# Mutating a minibinder against a bacterial BON domain-containing protein

The target was a BON domain-containing protein from bacteria.

Target sequence: MSDEFSRYETNRRVKQILVSRNVDMTKINYSCVNKTIHFYGSLSKLSQEDLSLPNIEALVSELMNLPHVSNIQFDLDNWFISAEPGDVSITRVGGKSIDKHQGKKDQSE

Starting minibinder, 74 residues: GFSRYLERYRERIEEVERNPYKPYAIGLEIVDEIIKRGKAKETLEELLKELEKRSDNYDQFIVLVMEALEKLSQ

Predicted structure:
Amino acid sequence: MSDEFSRYETNRRVKQILVSRNVDMTKINYSCVNKTIHFYGSLSKLSQEDLSLPNIEALVSELMNLPHVSNIQFDLDNWFISAEPGDVSITRVGGKSIDKHQGKKDQSE
Amino acid sequence: GFSRYLERYRERIEEVERNPYKPYAIGLEIVDEIIKRGKAKETLEELLKELEKRSDNYDQFIVLVMEALEKLSQ
Repeated sequence: MSDEFSRYETNRRVKQILVSRNVDMTKINYSCVNKTIHFYGSLSKLSQEDLSLPNIEALVSELMNLPHVSNIQFDLDNWFISAEPGDVSITRVGGKSIDKHQGKKDQSE
Repeated sequence: GFSRYLERYRERIEEVERNPYKPYAIGLEIVDEIIKRGKAKETLEELLKELEKRSDNYDQFIVLVMEALEKLSQ
């Protein structure tokens, strides 16, 4: 597959995923380069409510299932998101970490 | 260079490079204005060629232009 085809189609599908979840598209930017999607800005709803953790998990899952995407990097102002195959971590910036382990190191992040 | 059809949008198009958080908002605004004027298809085609030469900050803008061209083809 040519990278030009997958880049445009990937950016369009990312838009569809974000819009379907009522994300405020004026607060976030992204681009797909070399099979990596880079997000920056803020991940917020049009209603100004925060997305719930399940909604963010579902959004990340949809993005990871996109064809021609092998990596997703998030540089968001309001969330720390690490998305690796089989290992997704989501934490609100400035909030207390919701501990995913009990005394174990968080080495999968 | 911009044609006379795109010249009126120059400053806002250039702003996307300087402020990469605005491509969706600026893109929607410009596409809507182009669709309301004559020669919309020709203008959007020229805009697409111009944006494809620019940085990846314009990728969301490009998607909006492509979607508008698809609608005009129906």

Every structure and every binding outcome here came from computation, and none was measured.

## Binder side chains beside target Lys15

The first design carried p.Tyr24Arg. In the starting binder, Tyr24 sat on helix 2 and rested against target Lys15 and Met25. As a result of the mutation, predicted affinity decreased sharply. The model could not place the mutant reliably, so there were no new contacts to read. A tyrosine ring can cover the nonpolar parts of lysine and methionine, and arginine probably lost that fit while bringing a positive charge close to Lys15.

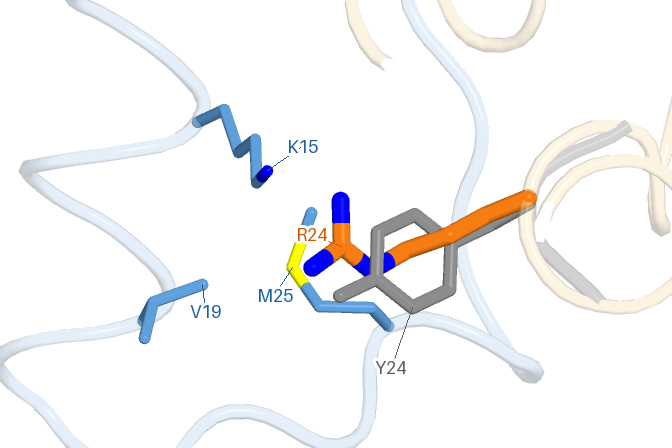
Binder p.Tyr24Arg laid onto the earlier design's pose near target Lys15, Val19 and Met25, with the old side chain gray, the new one orange and the target's residues blue. These views use one predicted model apiece and draw its polar contacts as dashes; only those that persist from model to model count as bonds in the text.

The next mutation, p.Glu67Val, was on binder helix 4, where Glu67 lay against target Lys15 and formed a salt bridge with it. Per the model, binding moved far downward relative to the starting design. No trustworthy arrangement of the complex emerged. Valine is short and uncharged, so the loss of the ion pair was a likely cause.

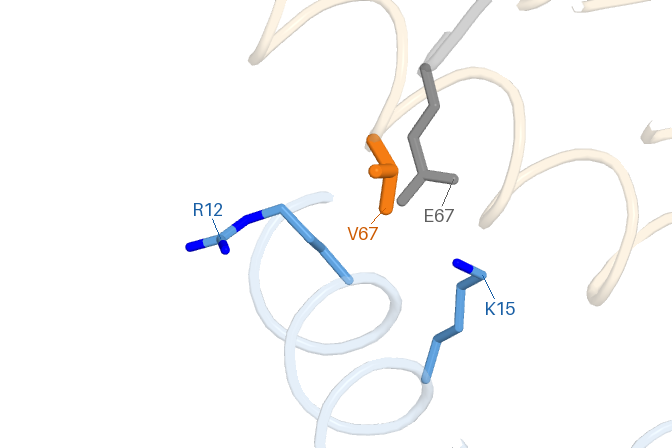
Binder p.Glu67Val with target Arg12 and Lys15.

## Helix 2 along the target's strands and Met25

In p.Tyr21Met, the residue replaced was a helix 2 tyrosine that touched target Tyr40 and Gly41. The mutation appeared beneficial to predicted binding, and this became the best design so far. Met21 kept both contacts and also reached target Lys27 and Ile28. A flexible, nonpolar chain could plausibly follow this surface more closely than a rigid ring. The following designs were built with Met21 in place.

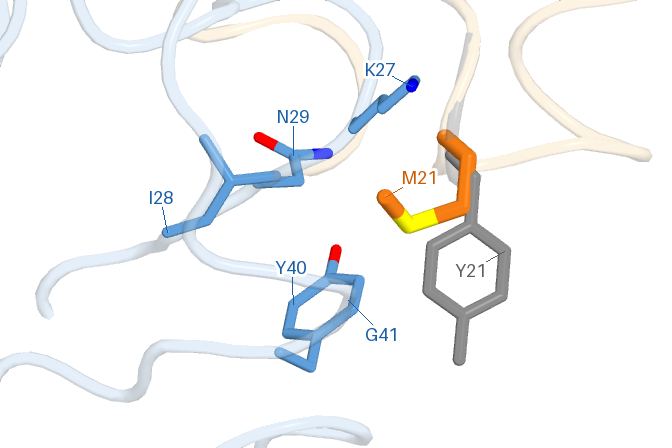
Binder p.Tyr21Met with target Lys27, Ile28, Asn29, Tyr40 and Gly41.

With p.Tyr24His, a smaller ring replaced the binder tyrosine that lay against target Lys15 and Met25. As a result, computed affinity decreased greatly. His24 still met Met25 but no longer reached Lys15. Elsewhere, binder Asp59 and Val63 gained contact with target Tyr8, binder Glu52 lost it, and Asp59 lost its hydrogen bond to target Asn11. Histidine was probably too small and polar to cover the patch that tyrosine had covered.

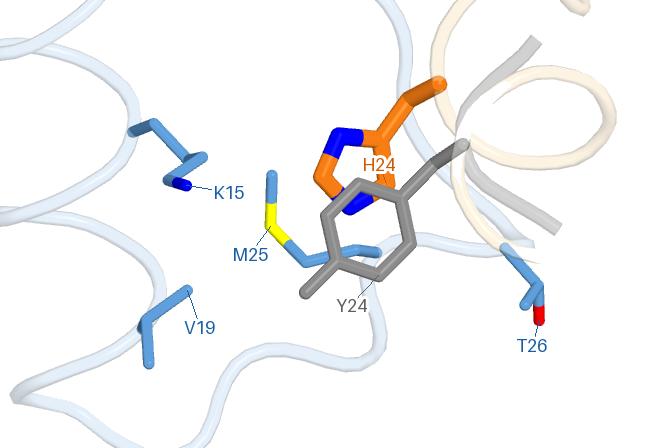
Binder p.Tyr24His with target Lys15, Val19, Met25 and Thr26.

The design with p.Pro23Arg changed a helix 2 proline that only grazed target Asn29. Per the model, binding moved neither up nor down to any clear degree, and Pro23 was retained. Arg23 likewise just brushed Asn29, so its length and charge seemed to find no use. The same shifts around target Tyr8 and Asn11 occurred here as with p.Tyr24His, which suggested that they had not caused that design's large drop.

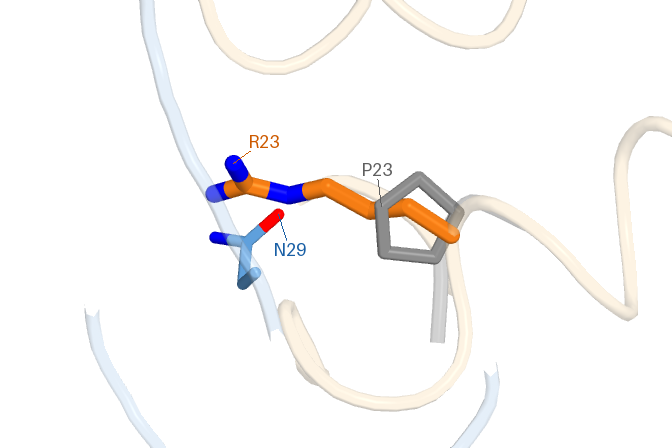
Binder p.Pro23Arg with target Asn29.

Next, p.Met21Glu replaced the binder methionine that nestled against target Lys27, Ile28, Tyr40 and Gly41. The mutation appeared strongly detrimental to binding in the prediction. Glu21 made only glancing contact with target Thr26, Ile28 and Asn29. Binder Pro23 settled against Asn29, and the bond from binder Asp59 to target Asn11 was lost. Glutamate is close to methionine in length, so the likely problem was a carboxylate on a surface that had suited two uncharged, largely nonpolar side chains.

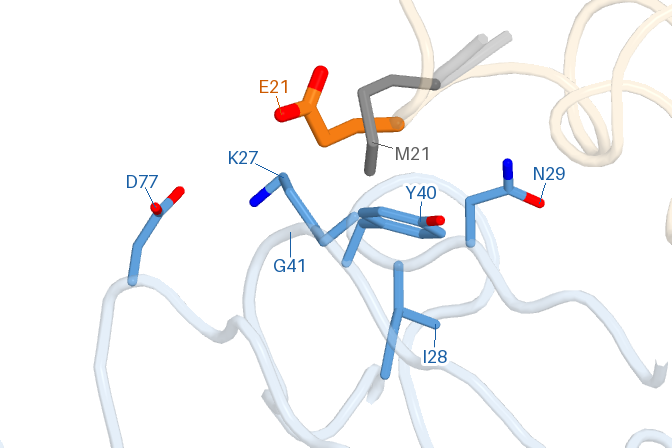
Binder p.Met21Glu with target Lys27, Ile28, Asn29, Tyr40, Gly41 and Asp77.

## Around target Tyr8, Arg12 and Thr26

The mutation p.Glu52Tyr fell on binder helix 3, where Glu52 leaned on target Tyr8 in the best design so far. As a result of this change, predicted affinity decreased steeply. The binder's position on the target became uncertain, leaving no contacts to explain the loss. One possibility was that a broad, rigid ring could not fit where a slender chain had lain.

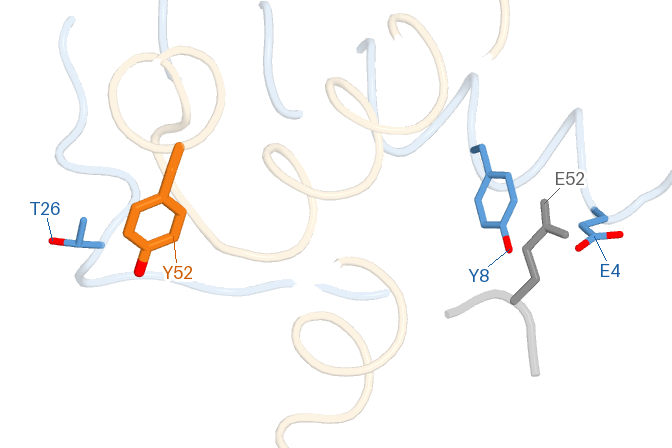
Binder p.Glu52Tyr laid onto the earlier design's pose near target Glu4, Tyr8 and Thr26.

Back on helix 2, p.Ala25Lys replaced a binder alanine that made only faint contact with target Thr26. Per the model, binding stayed about level with the best design so far, and the mutation was not carried forward. Lys25 found no consistent partner on the target. The position probably lay at the rim of the interface, where a long, charged chain could point into solvent.

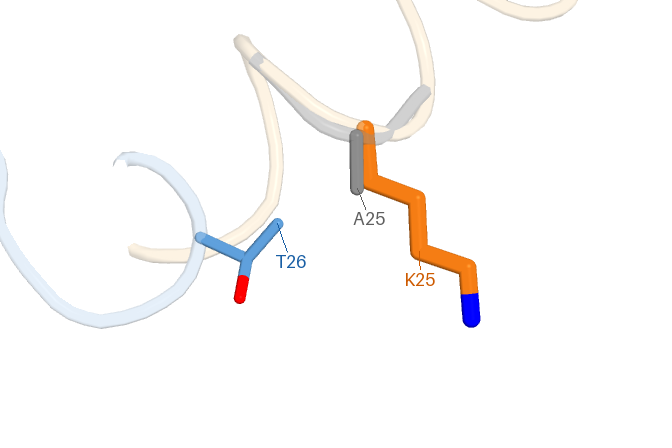
Binder p.Ala25Lys with target Thr26.

In p.Glu67Ala, the binder gave up a glutamate that, in the best design so far, formed salt bridges with both target Arg12 and Lys15 and also lay against Lys15. The mutation appeared highly detrimental to modelled binding. No dependable complex was obtained. Alanine was unlikely to crowd anything at the interface, so the result pointed to the missing charge and reach of glutamate.

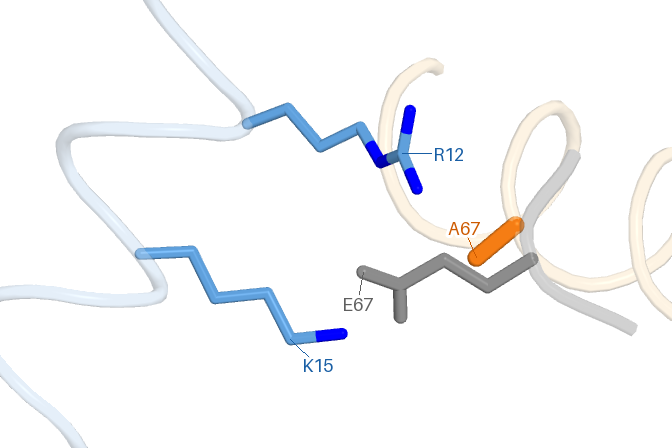
Binder p.Glu67Ala with target Arg12 and Lys15.

The design with p.Glu67Trp put a large aromatic residue in place of the same binder glutamate, the partner of target Arg12 and Lys15. As a result, expected affinity decreased by a wide margin. Again the model did not settle on a binding mode. Tryptophan can stack against cationic side chains, but that did not seem to substitute for the salt bridges. Small, branched and bulky replacements had all fared badly, and all lacked the negative charge.

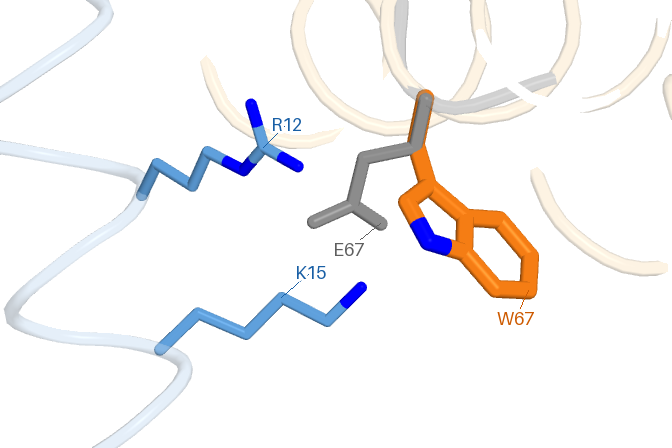
Binder p.Glu67Trp laid onto the earlier design's pose near target Arg12 and Lys15.

With p.Glu52Ala, the binder side chain that touched target Tyr8 was cut back to a methyl group. Per the model, binding moved steeply downward from the best design so far. The placement of the mutant was too uncertain to yield contacts. Alanine may have been too short to reach Tyr8, although this design alone could not separate the loss of length from the loss of charge.

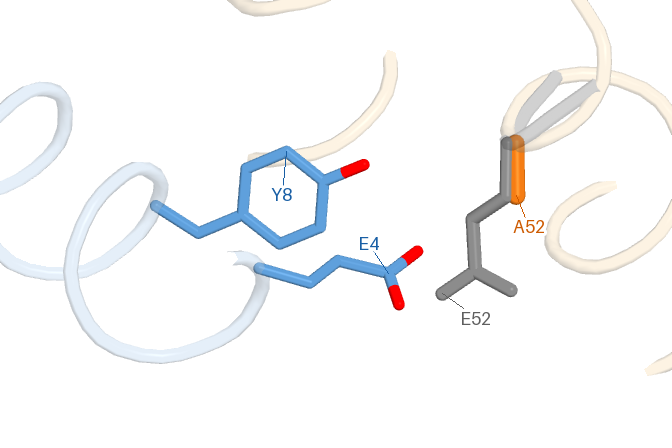
Binder p.Glu52Ala laid onto the earlier design's pose near target Glu4 and Tyr8.

On helix 4, p.Val63Ile added one carbon to a binder valine that sat against target Asn11 and Arg12. The mutation appeared inconsequential for predicted binding, and Val63 stayed. Ile63 kept both contacts and added target Tyr8, while binder Asp59 lost its hydrogen bond to Asn11. The site seemed to accept either branched, nonpolar residue, with no net return from the extra contact.

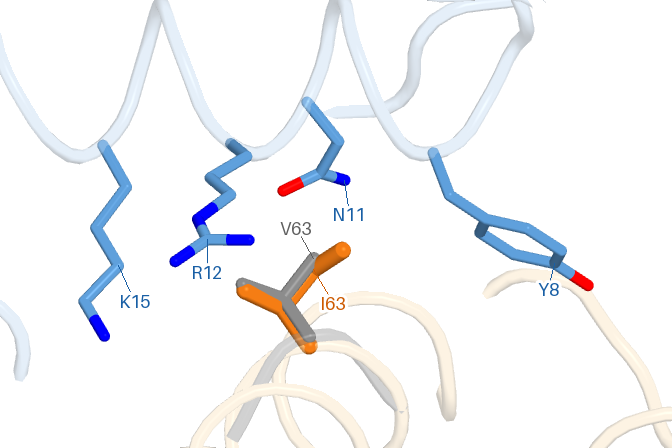
Binder p.Val63Ile with target Tyr8, Asn11, Arg12 and Lys15.

## Helices 2 and 3 at target Met25, Tyr8 and Asn29

The mutation p.Tyr24Gln placed a neutral amide where the binder's tyrosine ring covered target Lys15 and Met25. As a result, computed affinity decreased drastically. The model gave no reliable picture of the bound mutant. Since glutamine is uncharged, repulsion from Lys15 could not account for every loss at this position. What arginine, histidine and glutamine all lacked was a large, mostly nonpolar ring, which was the likelier requirement.

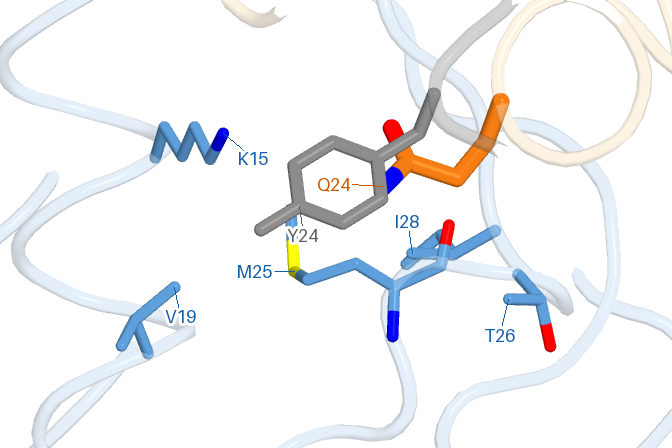
Binder p.Tyr24Gln with target Lys15, Val19, Met25, Thr26 and Ile28.

In p.Glu52Met, the binder glutamate resting on target Tyr8 gave way to an uncharged residue of similar length. Per the model, binding moved upward, and this became the best design so far, with Met21 and Met52 both carried forward. Met52 kept the contact with Tyr8, and binder Asp59 lost its hydrogen bond to target Asn11. The negative charge at position 52 was therefore dispensable. Taken with the alanine and tyrosine results, this suggested that the site needed a long, flexible chain, and that a nonpolar one suited the ring of Tyr8 better.

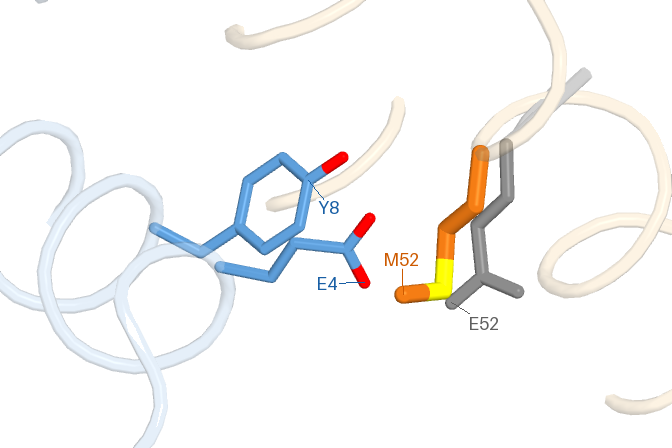
Binder p.Glu52Met with target Glu4 and Tyr8.

The next design added p.Pro23Ala, at the binder proline that lightly touched target Asn29. The mutation appeared beneficial to modelled binding, and the design took over as the best so far. Ala23 had no lasting contact with the target. Two other contacts also disappeared, from binder Pro20 to target Tyr40 and from binder Asp56 to target Ser31, so the contacts did not explain the gain. Alanine may have let helix 2 sit more favorably, but arginine had not helped in an earlier background, so removing proline was not clearly enough by itself.

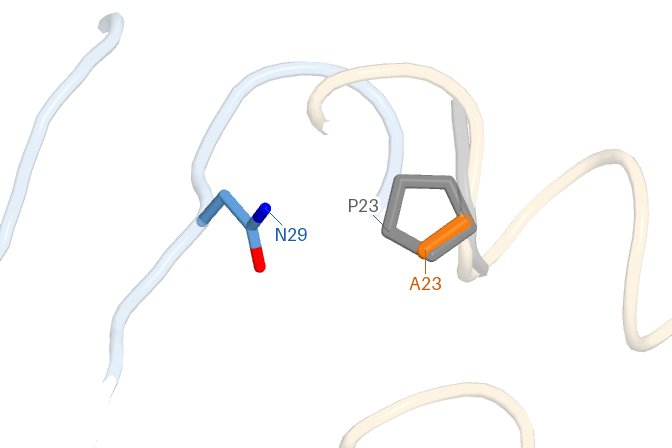
Binder p.Pro23Ala with target Asn29.

## Helix 4 at target Arg7

The mutation p.Asp59Val was made with Met21, Ala23 and Met52 in place. Binder Asp59 formed a salt bridge with target Arg7 and lay against target Tyr8. As a result of the mutation, predicted affinity decreased, and Asp59 was kept. Val59 touched Tyr8 and target Asn11 but could not pair with Arg7, which formed a salt bridge with binder Asp56 instead. Binder Met21 also lost contact with target Gly41. The substitute ion pair may have softened the loss without making up for it.

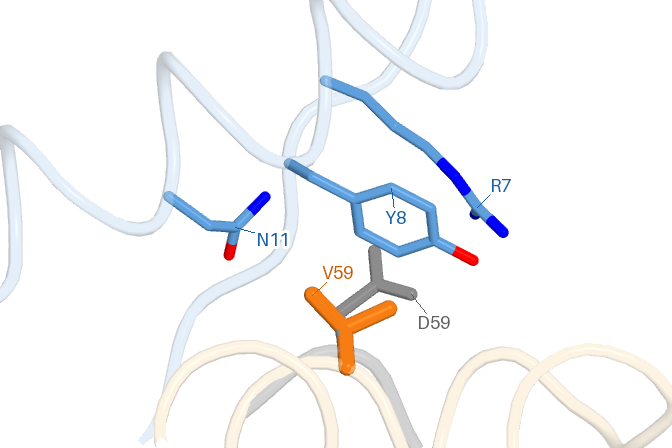
Binder p.Asp59Val with target Arg7, Tyr8 and Asn11.

## What the predictions favored on this target

The best design overall carried p.Tyr21Met/p.Pro23Ala/p.Glu52Met. It was predicted to bind far better than the starting design, and its interface was modelled with confidence.

Final sequence: GFSRYLERYRERIEEVERNPMKAYAIGLEIVDEIIKRGKAKETLEELLKELMKRSDNYDQFIVLVMEALEKLSQ

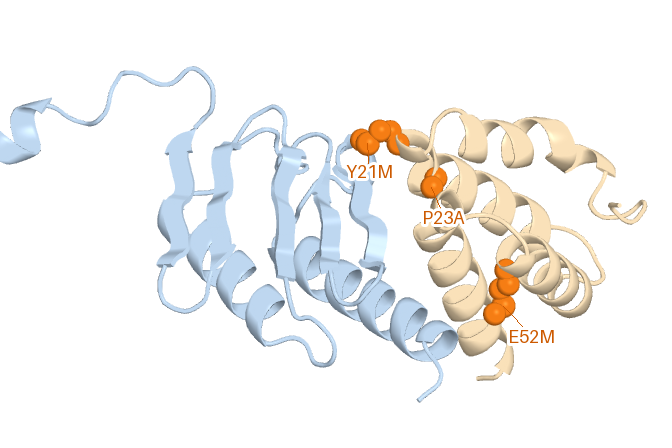
The whole final complex, with the target pale blue, the binder pale orange and the side chains that differ from the start as orange spheres.

The predictions favored acidic residues on binder helix 4 facing the target's basic side chains. Glu67 paired with Arg12 and Lys15, and Asp59 with Arg7. Binder Glu70 added a salt bridge to Arg12, though it was never mutated. Also untested were the hydrogen bonds from binder Gln60 to target Asn29 and Tyr30, and the backbone hydrogen bond between binder Pro20 and Asn29.

Around these polar contacts, the predictions favored nonpolar side chains of the proper shape: tyrosine at binder position 24 over target Lys15 and Met25, methionine at 21 against Lys27, Ile28, Tyr40 and Gly41, and methionine at 52 on Tyr8, which binder Ile62 and Met66 also touched. Position 63 accepted valine or isoleucine. At the rim, alanine did best at 23, and long basic residues at 23 or 25 added nothing.

The changes to avoid, by these predictions, were removing the negative charge at binder position 67 or 59, replacing Tyr24 with a polar or basic residue, putting an acid at 21, and placing either a very short or a bulky aromatic side chain at 52.